The target was a MOSC domain-containing protein from Alphaproteobacteria, possibly a single domain of it: MTPRVTRIRRYPVKGLSGEDLERVELTAGQTLPGDRRFAIARGSADLPPVQPGWAPKKNFVQLARTARLGQLQTAFDADTGLLTISRRGKRITQGRITTATGRMVIEQFLGAFLAGEVSTAPRLVDAQDTPLTDSQDAVVSLINLESVRDLRRVLGHEVDPRRFRANVYLDGLPAWAERAWVGEAVTIGPLRLQVTEETQRCAATTVNPDTGERDEQIPKALKRGYGHVNMGVYARVTVGGPLTVGDPVSVPETVSA

The starting design was a 63-residue minibinder: MDEEKFEKFMRKLEKKLKKMMKKSKDDKDDREDFKLFFRGIVSLYEEFVKEGREGDFTLFLDE

Computed backbone of the complex, before any changes:
């Protein structure tokens, strides 16, 4: 198999479920459009509801600390602004989160859903042009599926790559090949990306994306099996263009010792 | 949390949402969203009670 993109994912609301894309336009120096546009702020954070500016993750309800978020499946319609929340296969609430009324509906639901889990009323914020990503740098998250499959050697079974909440999922590469890309450029279709660092993995990866249960000790498995807690890399888009499922990946030339 | 407190909470919430819906330009869509939301809250409350969870289910209602 030649190296290529097999999946593209966007996470409209920080900490909530993602959506698959077949194609998306990337712009040099920017994140994936619409990725982490919204977030669930802690009431104590006292952030404006619209365009708060980038803020550190401590201001938000995090999947890493609140696994119950993983029970929710969400869909965001960018054309209408409608966020739909489902749980256990049933639609349970929805609201146009680009409006104050829609945000209020979703906030009240989240307050009830997280009762006993959080100490302050959750607030839904709309970052608009300044996404609320974990990194303040404007990067895209890449994951090598063969690296994810290699965890089988430590865990005794395969794990769902969705746990890593990456933007671009690559296949057809040797396991862990992406670790050598740090400091190098890669080409994906018409795009050029500068790989900036490995992505450290936290307790969010322990949360089952379908049930919300902490059923895989991913960071511990990484540390025990490989001596690190990294999976995948961050990359800055240096030449923009369309990103499409099926796009070929060209990787930096490596001199073997 | 007792049933009386929950019923008071639901009345306050219903009033608040009806007031906000009157100001909405798309009243039909907002009313459907309200119905879905209300059923969702009742379902969560029933689960909270059935599971014997402790705490204040209504803690975050803005007065």
């Amino acid at each position: 198999m030649t190296p290529r993109v097999t999946r593209i994912r966007r996470y409209p609301v920080k900490g909530l479920s993602g959506e698959d894309l077949e194609r998306v336009e990337l712009t040099a120096g920017q994140t994936l459009p619409g990725d982490r546009r919204f977030a669930i702020a802690r009431g104590s954070a006292d952030l404006p509801p619209v365009q708060p500016g980038w803020a550190p993750k401590k201001n938000f309800v995090q999947l890493a600390r609140t696994a119950r978020l993983g029970q929710l499946q969400t869909a965001f319609d960018a054309d209408t602004g409608l966020l739909t929340i489902s749980r256990r296969g049933k639609r349970i609430t929805q609201g146009r989160i680009t409006t104050a009324t829609g945000r209020m509906v979703i906030e009240q639901f989240l307050g009830a859903f997280l009762a006993g889990e959080v100490s302050t009323a959750p607030r839904l914020v709309d970052a608009q042009d300044t996404p609320l990503t974990d990194s303040q740098d404007a990067v895209v998250s890449l994951i090598n599926l063969e690296s994810v499959r290699d965890l089988r050697r430590v865990l005794g079974h395969e794990v769902d790559p969705r746990r890593f909440r990456a933007n671009v999922y690559l296949d057809g590469l040797p396991a862990w090949a992406e670790r050598a890309w740090v400091g190098e450029a890669v080409t994906i279709g018409p795009l050029r990306l500068q790989v900036t660092e490995e992505t450290q993995r936290c307790a969010a990866t322990t949360v089952n994306p379908d049930t919300g249960e902490r059923d895989e000790q991913i960071p511990k498995a990484l540390k025990r099996g490989y001596g690190h807690v990294n999976m995948g890399v961050y990359a800055r888009v240096t030449v923009g263009g369309p990103l499409t499922v099926g796009d070929p990946v060209s990787v930096p030339e490596t001199v073997s010792a | 949390m007792d049933e009386e407190k929950f019923e008071k909470f639901m009345r306050k919430l219903e009033k608040k949402l009806k007031k906000m819906m009157k100001k909405s330009k798309d009243d039909k869509d907002d009313r459907e969203d309200f119905k879905l939301f209300f059923r969702g809250i009742v379902s969560l409350y029933e689960e909270f009670v059935k599971e014997g969870r402790e705490g204040d289910f209504t803690l975050f209602l803005d007065e």

All structures and binding effects described here were inferred by computation, not observed in experiments.

The site centered on a target helix running through Met104, Gln108, Phe109 and Ala112. Beside it lay a strand carrying Arg91 to Gln94, a positively charged cluster of Arg68, Arg87 and Arg88, and the loop following Ala115. The binder's first and third helices met the target helix and loop, while its second helix also reached the strand and the arginines.

Next to the starting design, the Leu44Ile/Phe57His/Phe60Met mutant was predicted to bind far worse. Leu44, on the binder's second helix, had rested against target Phe109, Ala112 and Phe113. On the third helix, Phe57 had covered target Ala112, and Phe60 had spanned Gly111 and Val118 to Pro122. The mutant could not be placed reliably, and any of these altered nonpolar contacts might have been responsible.

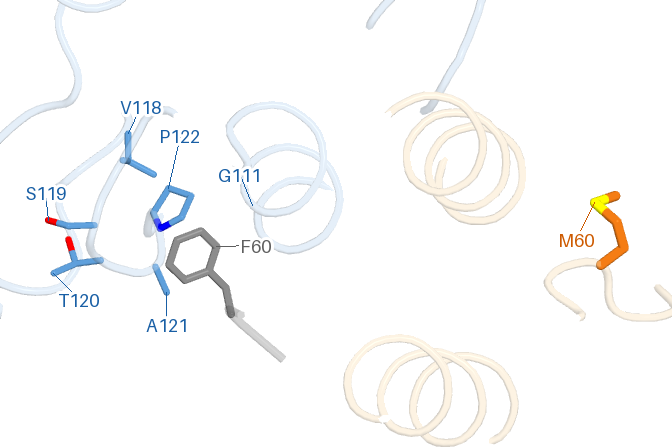
Phe60Met overlaid on the earlier pose near target Gly111 and Val118 to Pro122, with the old side chain gray, the new one orange and target residues blue. Each close-up shows one of several predicted models, with close polar atoms joined by dashes; the text follows the consensus of the predictions, so the two can differ.

The computed effect of Glu47Arg was strongly unfavorable for binding. Glu47, on the second helix, had formed salt bridges with target Arg68, Arg87 and Arg88. No dependable pose emerged, probably because reversing the charge turned attraction into repulsion.

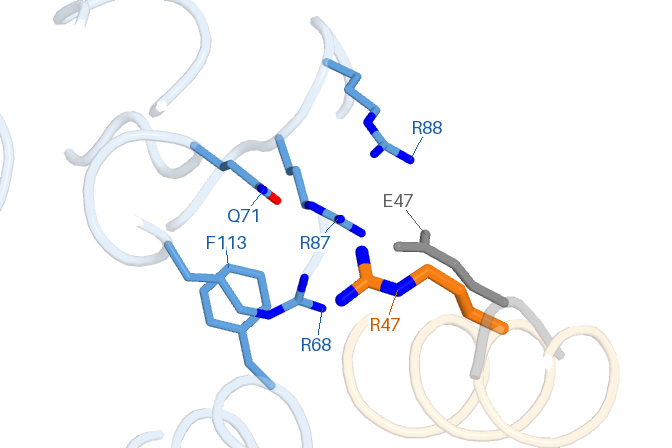
Glu47Arg overlaid on the earlier pose near target Arg68, Arg87 and Arg88.

When Glu47Ala was introduced, predicted binding declined sharply, again without a trustworthy pose. Alanine brings no charge and little bulk, so repulsion alone could not explain both results. The salt bridges themselves appeared to be needed.

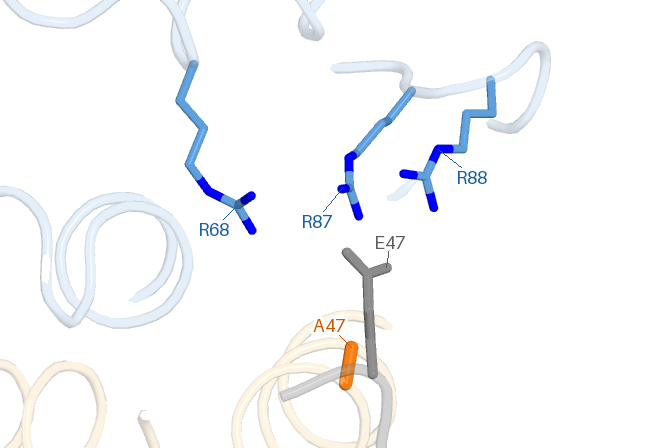
Glu47Ala overlaid on the earlier pose beside target Arg68, Arg87 and Arg88.

Compared with the best design so far, Ile41Ala/Phe48Leu/Phe57Val was expected to bind about equally well, and it was not kept. On the second helix, Ala41 lost isoleucine's faint contact with the target helix, and Leu48 met target Ala112 where phenylalanine had met Ala115. Val57 still covered Ala112. The pose shifted, trading first-helix contacts for new ones from binder Asp33 and Phe34 around target Thr101. Aromatic rings at 48 and 57 therefore seemed dispensable.

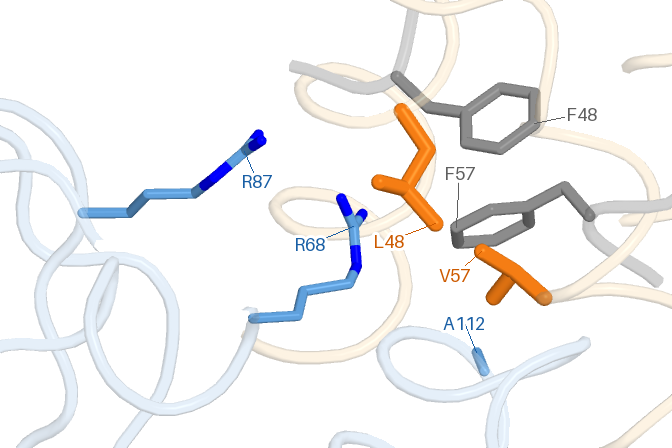
Phe48Leu and Phe57Val near target Arg68, Arg87 and Ala112, with the old binder overlaid on the new pose.

Leu17Ala/Leu36Arg/Phe37Tyr had a strongly unfavorable predicted effect, leaving the binder's position uncertain. Leu17, on the first helix, had only grazed target Val105. On the second helix, Leu36 had lain along target Arg91, Ile92 and Thr93, and Phe37 against Val105, Gln108 and Phe109. A positive charge beside Arg91 or a hydroxyl in a largely nonpolar contact could each have been costly.

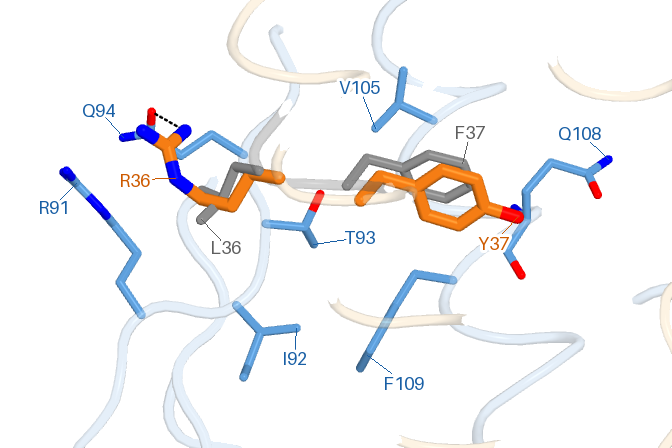
Phe37Tyr and Leu36Arg with target Arg91 to Gln94, Val105, Gln108 and Phe109.

With Met20Gly/Phe37Trp/Phe60Leu, modelled binding fell steeply and no convincing complex formed. Glycine removed the first-helix side chain that had touched target Thr101 and Met104, and it tends to destabilize helices. Tryptophan may also have crowded the target helix, while leucine offered the loop less surface than Phe60.

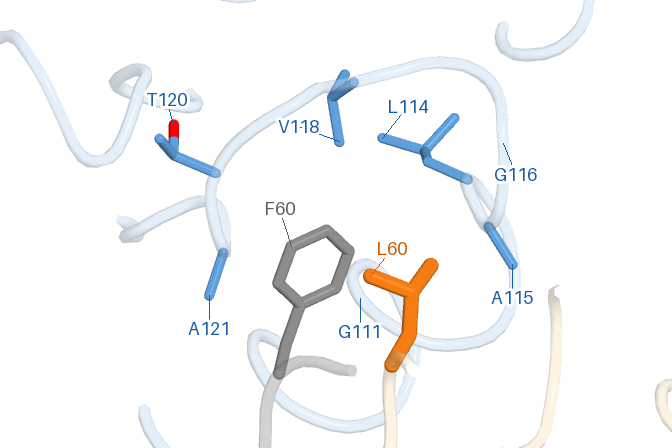
Phe60Leu near target Gly111, Ala115, Val118 and Ala121.

Relative to the best design so far, Asp29Trp/Gly40Ile/Phe60Lys was predicted to bind much more weakly. Asp29 and Gly40, both on the second helix, had been at the edge of contact with target Arg96 and Ile92, respectively. Added bulk there, or a charge replacing the Phe60 ring, might explain why no pose could be trusted.

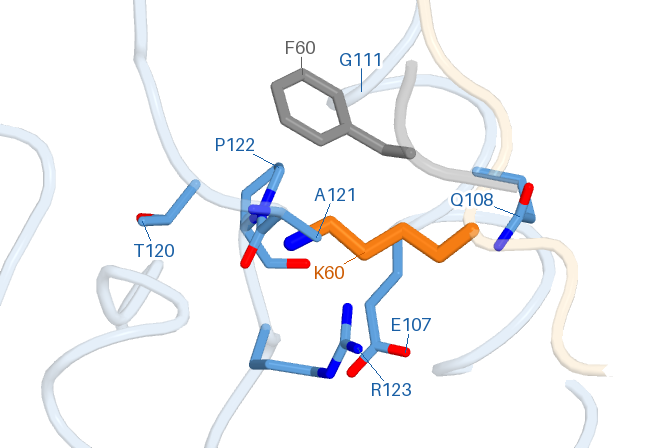
Phe60Lys overlaid on the earlier pose near target Gln108, Gly111 and Thr120 to Arg123.

The modelled effect of Met20Ile/Arg53His/Phe57Asp was highly unfavorable, and the binding geometry was unresolved. Arg53, on the third helix, had hydrogen-bonded to the target's Ala115 backbone despite sitting near the like-charged Arg68. Histidine may have lacked that reach, branched Ile20 may have fitted poorly against Met104, and aspartate put a charge where Phe57 had covered Ala112.

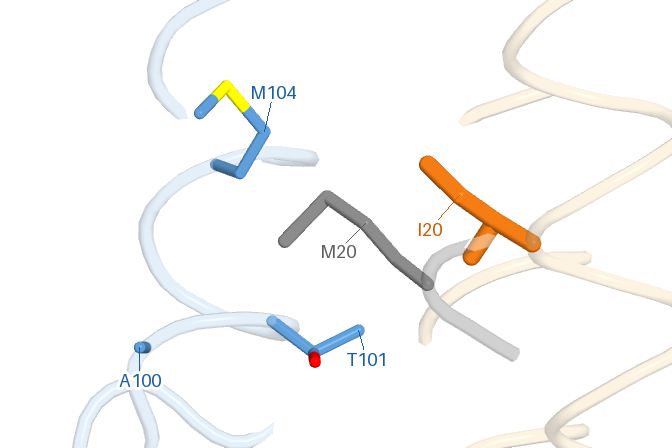
Met20Ile overlaid on the earlier pose beside target Ala100, Thr101 and Met104.

When Phe37Asn/Ile41Tyr/Phe60Asp was introduced, expected binding dropped greatly, with no credible pose. Two rings that had lain against the target helix and loop became small polar groups, and the lightly engaged Ile41 became larger. Lost nonpolar contact was a plausible cause, though the substitutions could not be separated.

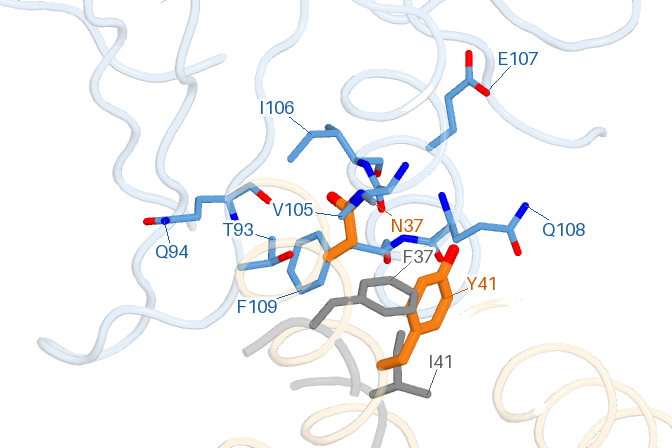
Phe37Asn and Ile41Tyr overlaid on the earlier pose near target Val105, Gln108 and Phe109.

Next to the best design so far, Phe57Lys was predicted to bind far worse and could not be positioned with confidence. This single substitution replaced the ring over target Ala112 with a charged chain. Since valine had been tolerated, the position seemed to need nonpolar character more than size.

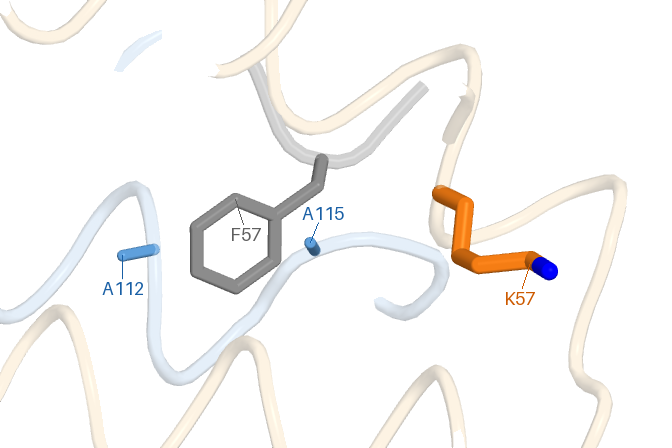
Phe57Lys overlaid on the earlier pose near target Ala112 and Ala115.

The computed effect of Leu36Met was favorable for binding. Methionine kept leucine's contacts with target Arg91, Ile92 and Thr93 and also reached Gln94. Its longer, flexible, uncharged chain probably followed the strand better. Elsewhere, binder Ile41 settled against target Phe109 and the Phe60 backbone hydrogen-bonded to Gln108, while Arg53 lost its bond to Ala115. This mutant became the best design so far and the basis for further substitutions.

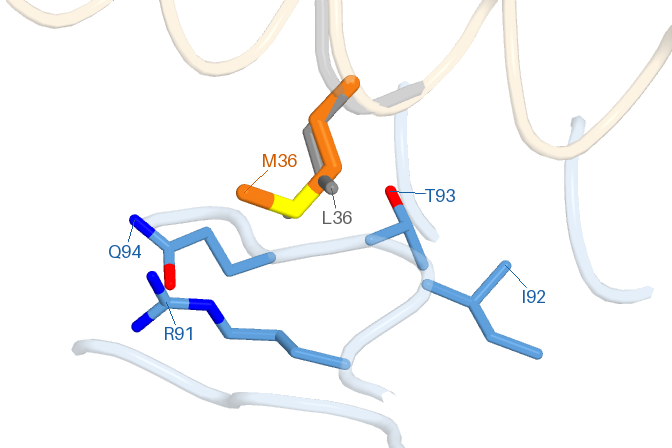
Leu36Met along target Arg91, Ile92, Thr93 and Gln94.

When Leu13Met was added, predicted binding held roughly steady. Both side chains, on the first helix, touched target Gln108, so the exchange apparently changed little. Binder Leu59 gained a contact with target Ala112, but the substitution was not carried forward.

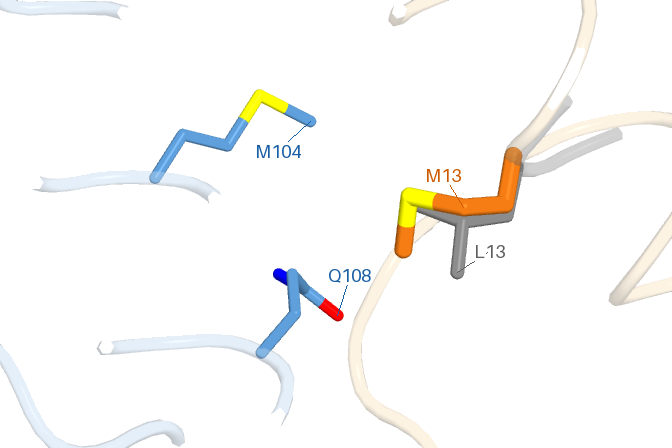
Leu13Met near target Met104 and Gln108.

Against the Leu36Met design, Met20Gln/Glu47Thr/Phe60Tyr was expected to bind far worse, and its placement was unreliable. Threonine removed the charge that paired with target Arg87 and Arg88, which might have been enough, given the earlier Glu47 mutants. The polar groups added at 20 and 60, facing the target helix and loop, could not be judged separately.

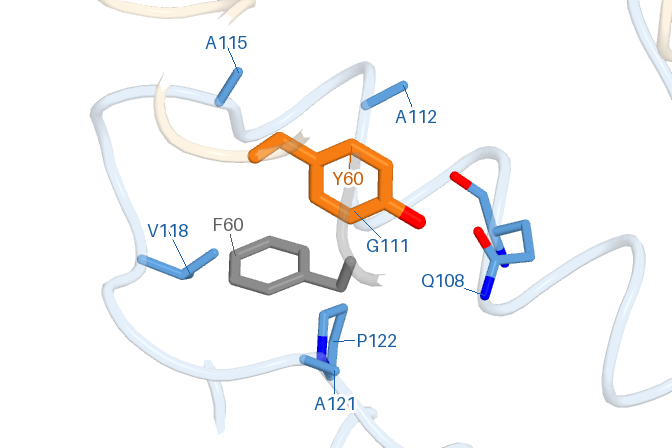
Phe60Tyr overlaid on the earlier pose near target Gln108, Gly111, Val118 and Pro122.

Leu17Met/Gly40Phe/Phe48Met was strongly unfavorable for predicted binding. Phe40 reached target Ile92 and Phe109, but the methionines lost the contacts of Leu17 with Met104 and Phe48 with Ala115. Binder Asp56 gained target Gly116, while Lys16, Met20 and Ile41 each lost a partner. A ring in place of glycine may have propped the surfaces apart.

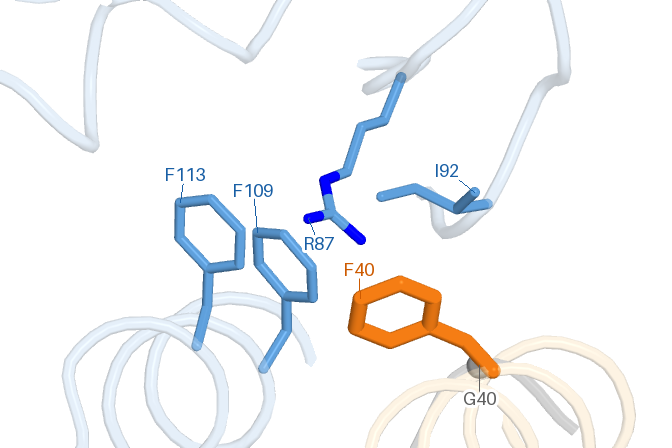
Gly40Phe among target Arg87, Ile92, Phe109 and Phe113.

On introducing Asp29Tyr/Phe57Trp/Phe60Gln, modelled binding declined greatly. Tyr29 found new contacts with target Thr101 and Val105, and Trp57 stayed on Ala112. Gln60 kept the backbone hydrogen bond to Gln108 but lost the ring's packing on Gly111 and the loop. Binder Leu13, Lys16 and Leu17 also lost contact with the target helix. These losses likely outweighed the gains.

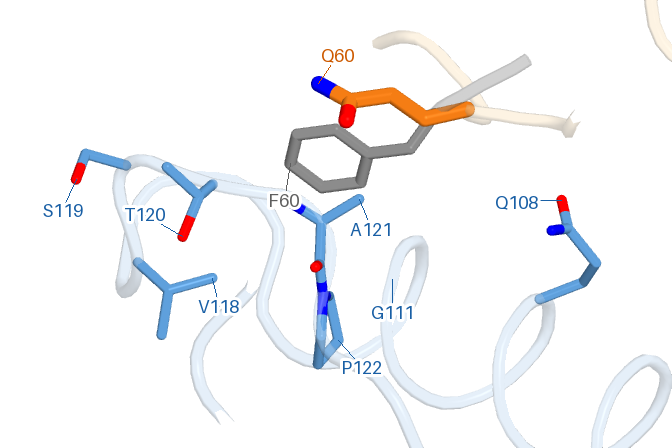
Phe60Gln near target Gln108, Gly111 and Val118 to Pro122.

Compared with the best design so far, Phe48Tyr/Asp56Asn/Phe57Leu was predicted to bind better, and all three substitutions were kept. Where Phe48 had rested on target Ala115, Tyr48 lay against Arg68 and hydrogen-bonded to it and to the Ala112 and Phe113 backbone, suggesting that its hydroxyl suited this polar spot. On the third helix, Asn56 packed against Ala115 and Gly116, which aspartate had only brushed, and Leu57 preserved the nonpolar cover on Ala112. Binder Lys16 and Met20 took up contacts with target Gln108, while Leu13, Lys16 and Leu17 gave up their earlier ones. No mutant isolated any one substitution's share of the gain.

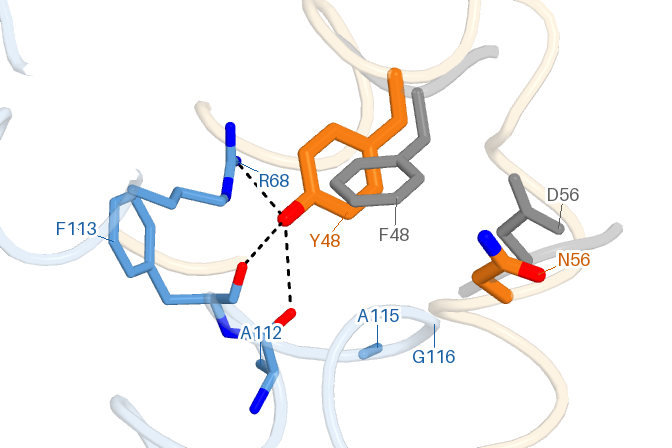
Phe48Tyr and Asp56Asn with target Arg68, Ala112, Phe113, Ala115 and Gly116.

The best design overall, Leu36Met/Phe48Tyr/Asp56Asn/Phe57Leu, had a confidently modelled interface and was predicted to bind far better than the starting design: MDEEKFEKFMRKLEKKLKKMMKKSKDDKDDREDFKMFFRGIVSLYEEYVKEGREGNLTLFLDE

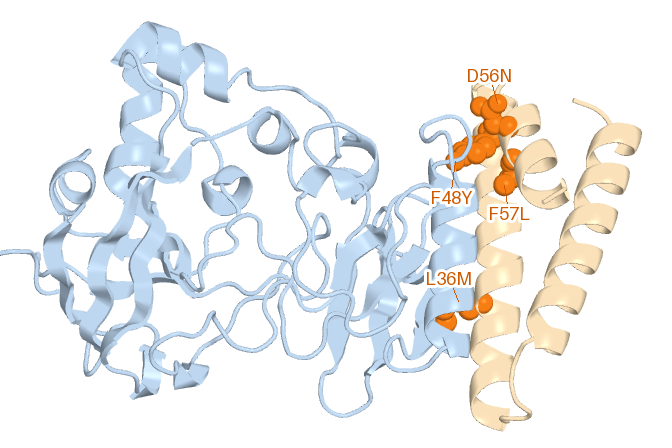
The whole final complex, with the target pale blue, the binder pale orange and the side chains that differ from the start as orange spheres.

For this target, the predictions favored a largely nonpolar binder face with polar anchors at its edge. The clearest preferences were glutamate at binder position 47, facing target Arg87 and Arg88, methionine at 36 along the strand, and a nonpolar side chain at 57 over Ala112. Hydrogen-bonding Tyr48 beside target Arg68 and neutral Asn56 against the loop were favored together with Leu57. Binder Met20, Phe37, Leu44 and Phe60 covered the target helix, and every mutant altering them fared far worse, although always with other substitutions present. The predictions argued against removing or reversing the charge at 47, against lysine at 57 and, more tentatively, against bulk at 40 or polar replacements for the rings at 37 and 60.